The surface this nanobody covers is made of helices and loops, with a patch of exposed methionines on one side and a more polar stretch containing serines on the other. It belongs to the N,N'-diacetylchitobiose-specific enzyme IIB component of the phosphotransferase system (PTS).

Target sequence: MKKIMLCCSAGMSTSLLVKKMIAEAEQRGLPVEINAFGVAEFDRQVGHYQVVLLGPQVKYMQKDLQKQADKYGIRVEPINMMDYGMQKGGAVLDFALSLIDNKN

Starting nanobody: QVQLQESGGGLVQAGGSLRLSCTTSGRTDLILLLSWFRQAPGEEREFVGAIEVRSGNTYYADSVKGRFTISRDNAKNTFYLQMNSLKTEDTAVYYCAALAEDTDDPRLVYSYWGQGTQVTVSS

Structure prediction before any mutation:
């Protein structure tokens, strides 16, 4: 099962993007766990996932968040602005899976 | 907070051109992505195109590629949608929407929307 975390600013809803990613994974028959959290929960949550994707509003925090994720060997990468803006669940899912499979 | 106001809609014959404006005000420094959507009666809202504010990169739906162009005038805080070779299928209310850094309503992808401007393309 692939475990993917999306991270946005406190109170930011990524529920639509998560729903679209889950719907795409279900259509493909891929077992996934995908959840979104605010930055304040990052430390508590990151160790449970294989990759973290950042919403564009928190992209500026990537360097600091990656430092926190390094103890777990987890990549923290920003979502492509256009894929986020169009809510392209399949493209974002593909990006997350490529990061898990390639590990850098 | 960001405010958006569309203008420039109207009636135009097929094959013609029209330029829409989206004037931005308030905390315009927060805007990351400026997008155009359209909605015909009884249909779902459809993505038309977008511009990434910092990079200037533009993106278009397949249905409008080669006919529509997005540009901006930073001095006027205004974004444009130049629509050429218009078809009757382009008839819709056109909206501009902004994805911004702030979190006034974190449950929305685009936090700010204009009121819409009607474009009608006649044969």

Residues are numbered sequentially along each chain, without an antibody numbering scheme. All structures and outcomes here are computed predictions, with nothing measured in the laboratory. Each candidate is made from, and compared with, the best design so far, called the baseline.

## Candidate 1: L99T

Leu99, in the binder's CDR3 loop, rests against target Tyr84. Replacing it with threonine is predicted to be harmful, and the starting design remains the baseline. The variant cannot be placed reliably on the target, so its contacts are unknown. A shorter, more polar side chain probably covers the aromatic ring less well.

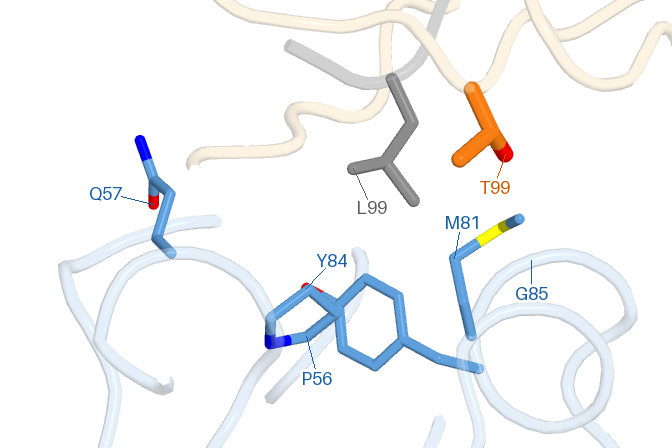
L99T beside target Pro56, Gln57, Met81, Tyr84 and Gly85, with the old side chain gray, the new one orange and target residues blue. In every panel, a dashed line is a polar contact in that particular model; the text goes by what most predictions agree on, which may be fewer bonds.

## Candidate 2: L99D and L108Q

The leucine against target Tyr84 now becomes aspartate, while binder Leu108, which has no consistent partner, becomes glutamine. The pair comes out behind in the prediction and is dropped. Again the pose is uncertain. A charge at a hydrophobic contact could be costly, but either edit may be responsible.

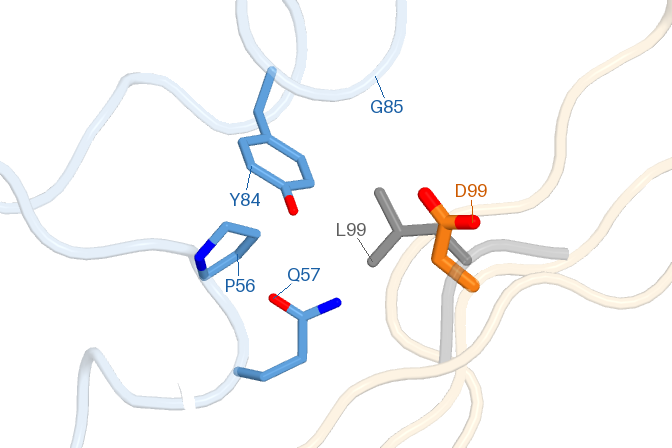
L99D near target Pro56, Gln57, Tyr84 and Gly85, with the variant overlaid on the baseline pose.

## Candidate 3: L99G

Glycine removes the side chain that meets target Tyr84 altogether. Predicted affinity falls, so Leu99 stays. No dependable pose emerges, but the results at this position together suggest a need for hydrophobic bulk.

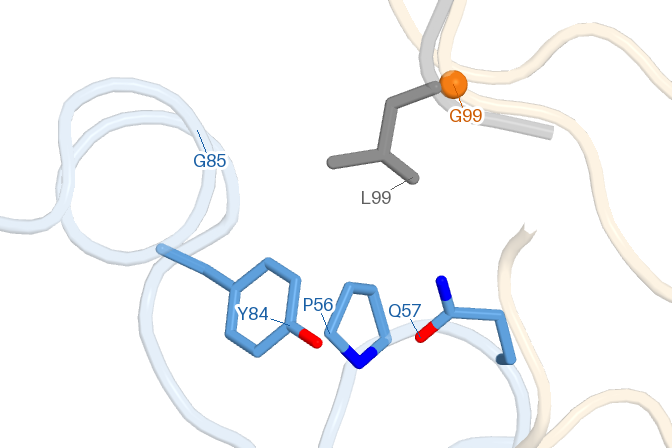
L99G superimposed on the baseline pose, alongside target Pro56, Gln57, Tyr84 and Gly85.

## Candidate 4: A50I

In the binder's CDR2, Ala50 touches target Met82. Isoleucine here is superior by the score and joins the baseline. It keeps Met82 and also reaches target Gly85 and Met86, probably filling space that alanine leaves empty. Methionines are flexible and largely nonpolar, so they can mould around a branched hydrocarbon.

Other contacts shift too. Binder Tyr59 moves from target Met82 to Met86, binder Phe47 leaves Met82, and binder Leu32 leaves target Pro56.

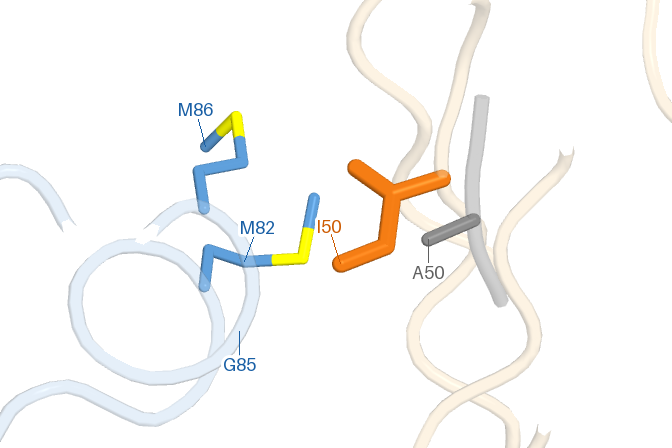
A50I with target Met82, Gly85 and Met86.

## Candidate 5: E101L

Glu101 in CDR3 only grazes target Gln57. With leucine in its place, predicted affinity rises sharply, and the edit is kept. Leu101 settles against Gln57. The gain may reflect both this packing and the removal of a charge that had no strong partner at the interface.

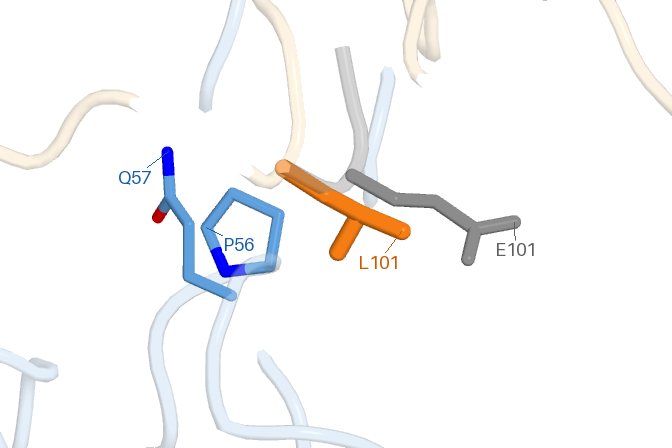
E101L next to target Pro56 and Gln57.

## Candidate 6: I50V and T58I

These CDR2 edits shorten Ile50, which contacts target Met82, Gly85 and Met86, and replace Thr58, which brushes Met82. The candidate comes out far behind in the prediction and is set aside. Val50 retains the methionines but loses Gly85, while Ile58 stays as peripheral as threonine was. Reduced reach at position 50 is a plausible cause, though the edits cannot be separated.

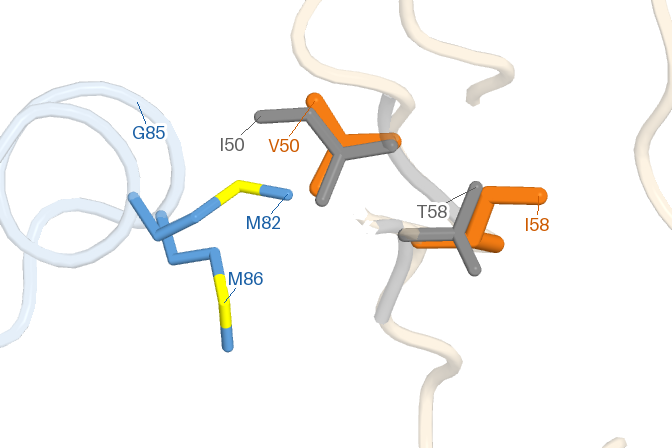
I50V and T58I near target Met82, Gly85 and Met86.

## Candidate 7: Y59Q

Binder Tyr59 lies against target Met86 and hydrogen-bonds to target Lys88. Glutamine is predicted to be harmless, with no clear gain, so the baseline keeps tyrosine. Gln59 preserves these interactions and adds contact with target Met82. Its amide can apparently stand in for the tyrosine hydroxyl, and the ring seems dispensable.

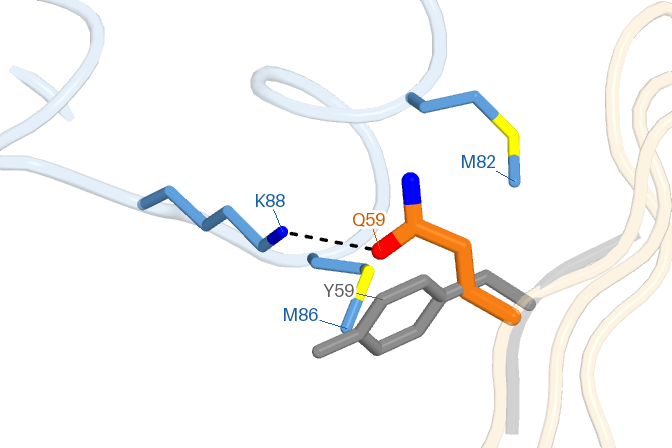
Y59Q with target Met82, Met86 and Lys88.

## Candidate 8: R107L

Arg107 in CDR3 leans on target Met12. The change to leucine is predicted to be helpful and is carried forward. Leu107 only skims target Thr14, Leu16 and Lys19, but binder Val109 gains packing against Leu16. The benefit may be indirect, through a better-seated loop, or may come from removing a positive charge near Lys19.

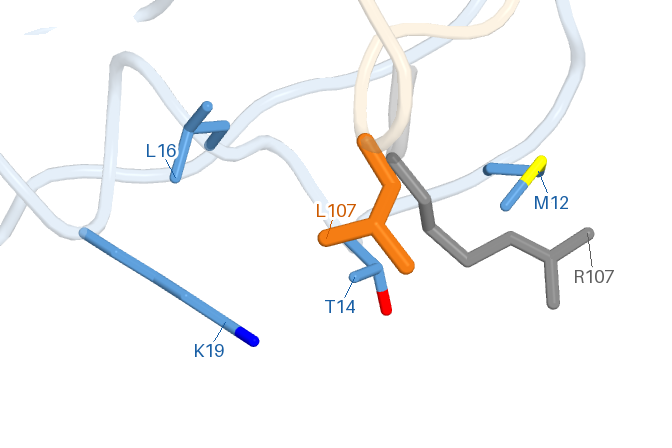
R107L among target Met12, Thr14, Leu16 and Lys19.

## Candidate 9: D104N

Asp104 in CDR3 hydrogen-bonds to the backbone and side chain of target Ser9, and sits against that serine and target Gln57. Asparagine, despite its similar shape, is far inferior by the score, so Asp104 stays.

Asn104 makes only faint contact with target Ser9 and Ala10. Binder Pro106 loses its packing with target Ser15 and its backbone hydrogen bond with target Leu16, and binder Val109 also leaves Leu16. A carboxylate accepts hydrogen bonds through both oxygens, whereas an amide swaps one for a donor. That difference probably loosens an anchor for the loop.

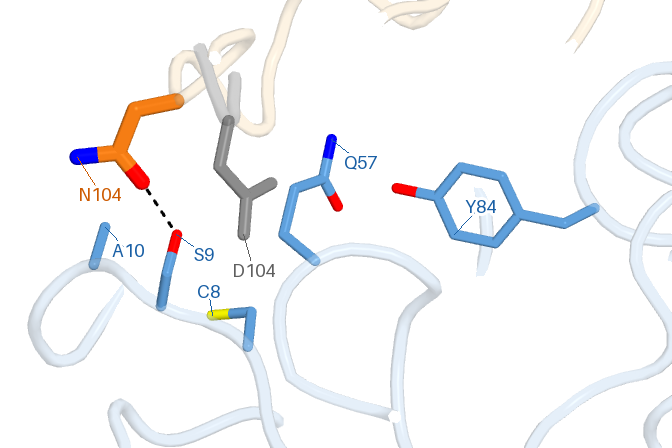
D104N with target Cys8, Ser9, Ala10, Gln57 and Tyr84.

## Candidate 10: Y59Q and A100S

Binder Tyr59 contacts target Met86 and Lys88, hydrogen-bonding to the lysine, while Ala100 in CDR3 bonds through its backbone to target Gln57. With glutamine and serine at these positions, the design comes out ahead in the prediction and becomes the baseline.

Gln59 contacts target Met82 and Met86 and keeps the Lys88 bond, and Ser100 keeps the backbone bond. The earlier neutral result for Y59Q points toward serine or the combination, but the baseline has since changed, and the contacts do not settle the matter.

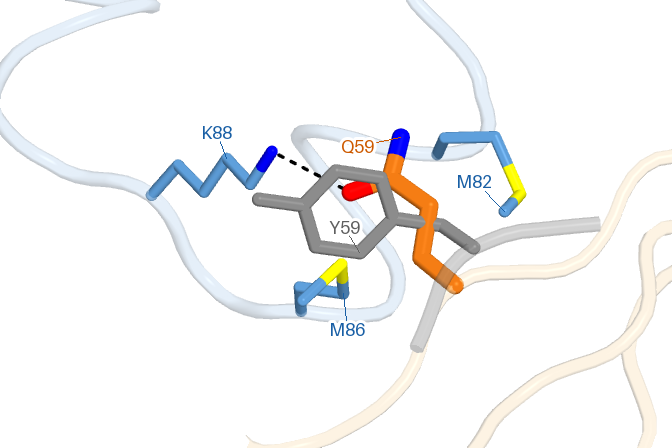
The Y59Q edit of this pair, beside target Met82, Met86 and Lys88.

## Candidate 11: L33A and L107I

Leu33 in the binder's CDR1 presses on target Met81, and binder Leu107 lightly touches target Thr14, Leu16 and Lys19. When they become alanine and isoleucine, predicted affinity falls steeply, and neither edit is kept.

Ala33 has no lasting contact, and Ile107 grazes target Met12, Thr14 and Leu16. Binder Pro106 gains target Met12, while binder Leu99 loses a contact it had acquired with target Pro56. Uncovering Met81 is a likely cost, although L107I may contribute.

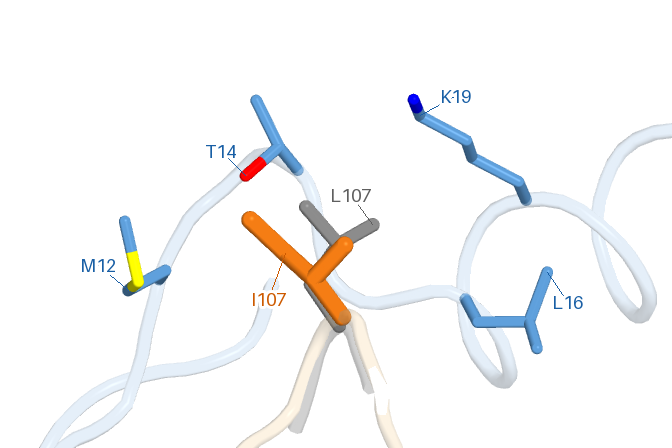
L107I near target Met12, Thr14, Leu16 and Lys19.

## Candidate 12: N57L and L107K

Asn57 in CDR2 just reaches target Met82, and binder Leu107 has its light contacts with target Thr14, Leu16 and Lys19. Substituting leucine and lysine, respectively, is predicted to be harmful, leaving the baseline unchanged.

Leu57 remains marginal, and Lys107 only brushes Leu16. Binder Val109 gains target Tyr84, but binder Asp104 loses target Gln57, and binder Pro106 loses its hold on target Ser15 and Leu16. Positive charge at position 107 may unsettle the loop, though this pair does not isolate the effect.

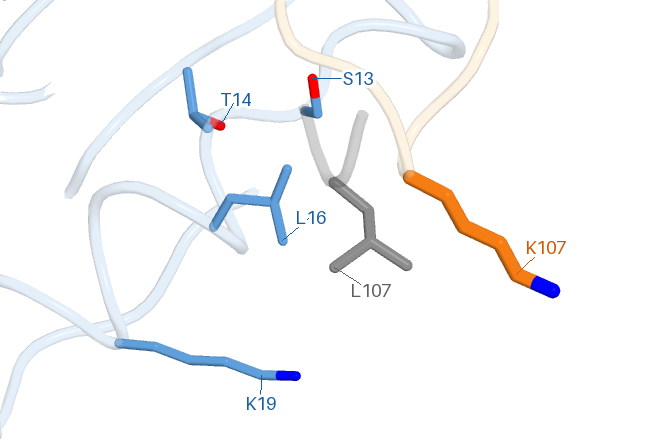
L107K with target Ser13, Thr14, Leu16 and Lys19.

## Candidate 13: Y110A

Tyr110 in CDR3 lies over target Gly85 and hydrogen-bonds to its backbone. Trimming it to alanine puts the design far behind in the prediction, so tyrosine is retained.

Ala110 makes no stable contact. Binder Leu101 and Leu107 gain packing with target Gln57 and Ser15, respectively, but binder Leu99 loses target Pro56 and binder Asp104 loses its bonds to target Ser9. Glycine leaves backbone exposed for a ring and hydroxyl to meet, and this fit probably helps position the rest of CDR3.

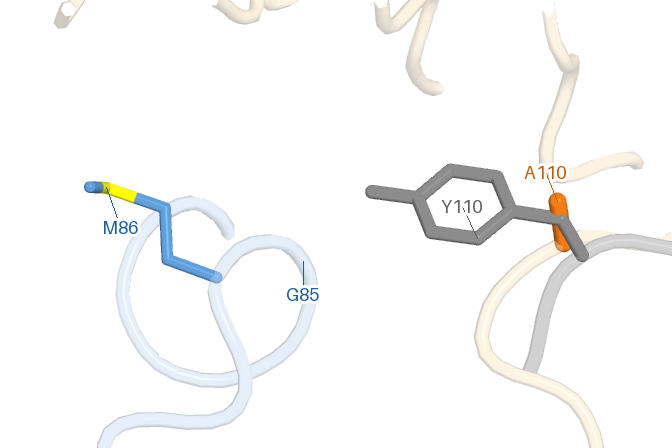
Y110A beside target Gly85 and Met86.

## Candidate 14: D104S

Serine replaces the binder aspartate that bonds to target Ser9 and touches target Gln57. The result is inferior by the score and is discarded. Ser104 finds no regular partner, binder Pro106 loses target Ser15 and the Leu16 backbone bond, and binder Val109 loses Leu16. A short, neutral hydroxyl seems unable to replace the carboxylate.

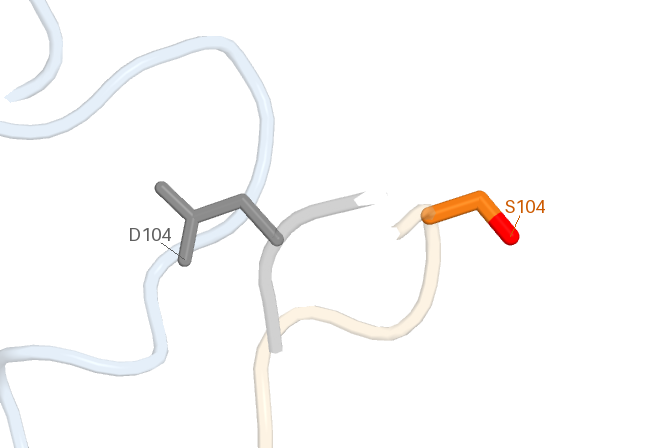
D104S with the old binder overlaid on the new pose, where no target residue is near enough to draw.

## Candidate 15: L107T

Binder Leu107, at the fringe of target Thr14, Leu16 and Lys19, becomes threonine. Predicted affinity falls, and leucine stays. Thr107 just reaches target Ser13. Binder Val109 gains target Tyr84, but binder Asp104 loses target Gln57 and the Ser9 backbone bond, and binder Pro106 loses target Ser15. Position 107 thus appears to act through its neighbours, perhaps by shaping the loop.

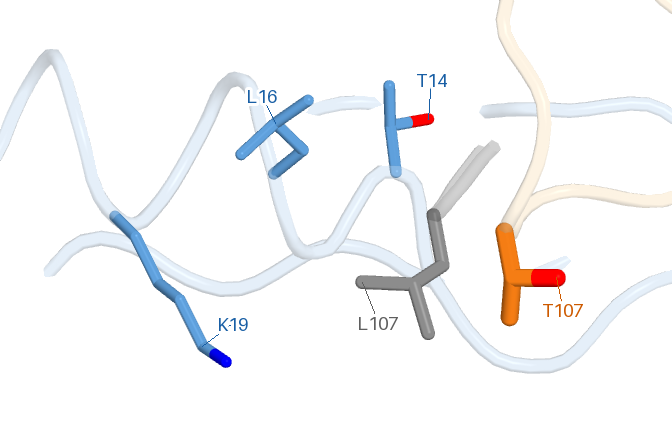
L107T near target Thr14, Leu16 and Lys19.

## Candidate 16: S100A and D104T

Binder Ser100, whose backbone bonds to target Gln57, returns to alanine, and binder Asp104, which engages target Ser9 and Gln57, becomes threonine. Together they are predicted to be very harmful and are not adopted.

Ala100 keeps its bond, but Thr104 merely grazes target Ser9 and Ala10. Binder Leu107 gains target Thr14, while binder Val109 loses target Leu16. Loss of the carboxylate fits the other results at position 104, though S100A may share the cost.

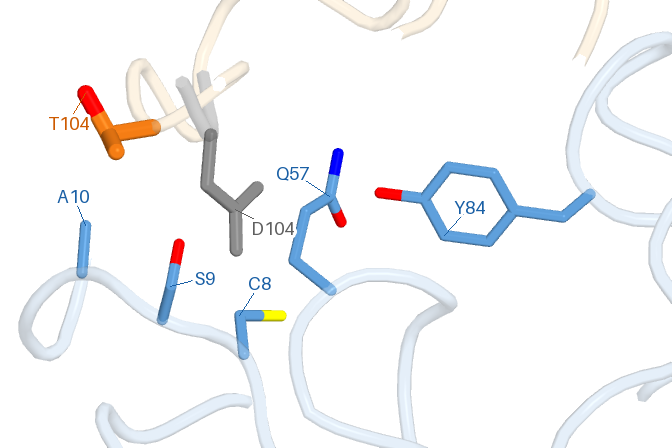
D104T with target Cys8, Ser9, Ala10, Gln57 and Tyr84.

## The resulting design

The best design overall is candidate 10, which carries A50I, Y59Q, A100S, E101L and R107L. It comes out far ahead of the start in the prediction, and its interface is modelled with confidence.

Final nanobody: QVQLQESGGGLVQAGGSLRLSCTTSGRTDLILLLSWFRQAPGEEREFVGIIEVRSGNTQYADSVKGRFTISRDNAKNTFYLQMNSLKTEDTAVYYCAALSLDTDDPLLVYSYWGQGTQVTVSS

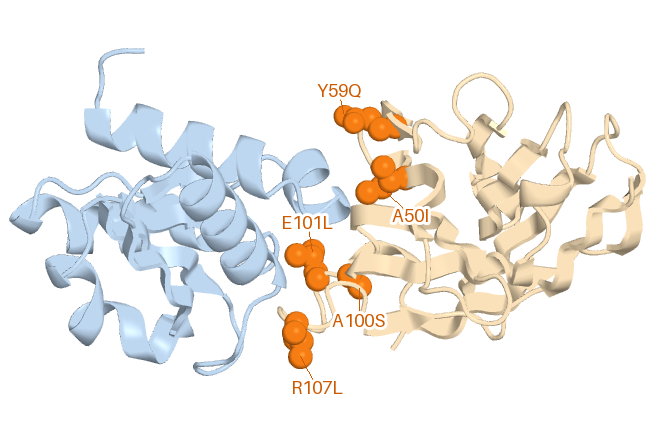
The whole final complex, with the target pale blue, the binder pale orange and side chains that differ from the start as orange spheres.

## What this target wants

The predictions favor hydrophobic cover for the target's methionines. Binder Leu32 and Leu33, joined by Glu52, meet target Met81. Binder Phe47 meets target Met86, and binder Ile50 spans target Met82, Gly85 and Met86. At binder position 59, either glutamine or tyrosine can hydrogen-bond to target Lys88.

In CDR3, they favor Leu99 against target Pro56 and Tyr84, Tyr110 over target Gly85, and the Asp104 carboxylate at target Ser9. The backbones of binder Ser100 and Thr103 bond to target Gln57. Binder Pro106 fits against target Cys8 and Ser15 and forms a backbone bond with target Leu16, while binder Val109 meets target Leu16 and Gln87. Leucine is preferred to the original charged residues at binder positions 101 and 107, although neither makes a firm contact in the final model.

The predictions argue against small or polar residues at binder position 99, neutral substitutes for Asp104, trimming Tyr110, and arginine or threonine at 107. Shortening binder Leu33 or Ile50 also looks unfavorable, though L33A and I50V are seen only alongside other edits.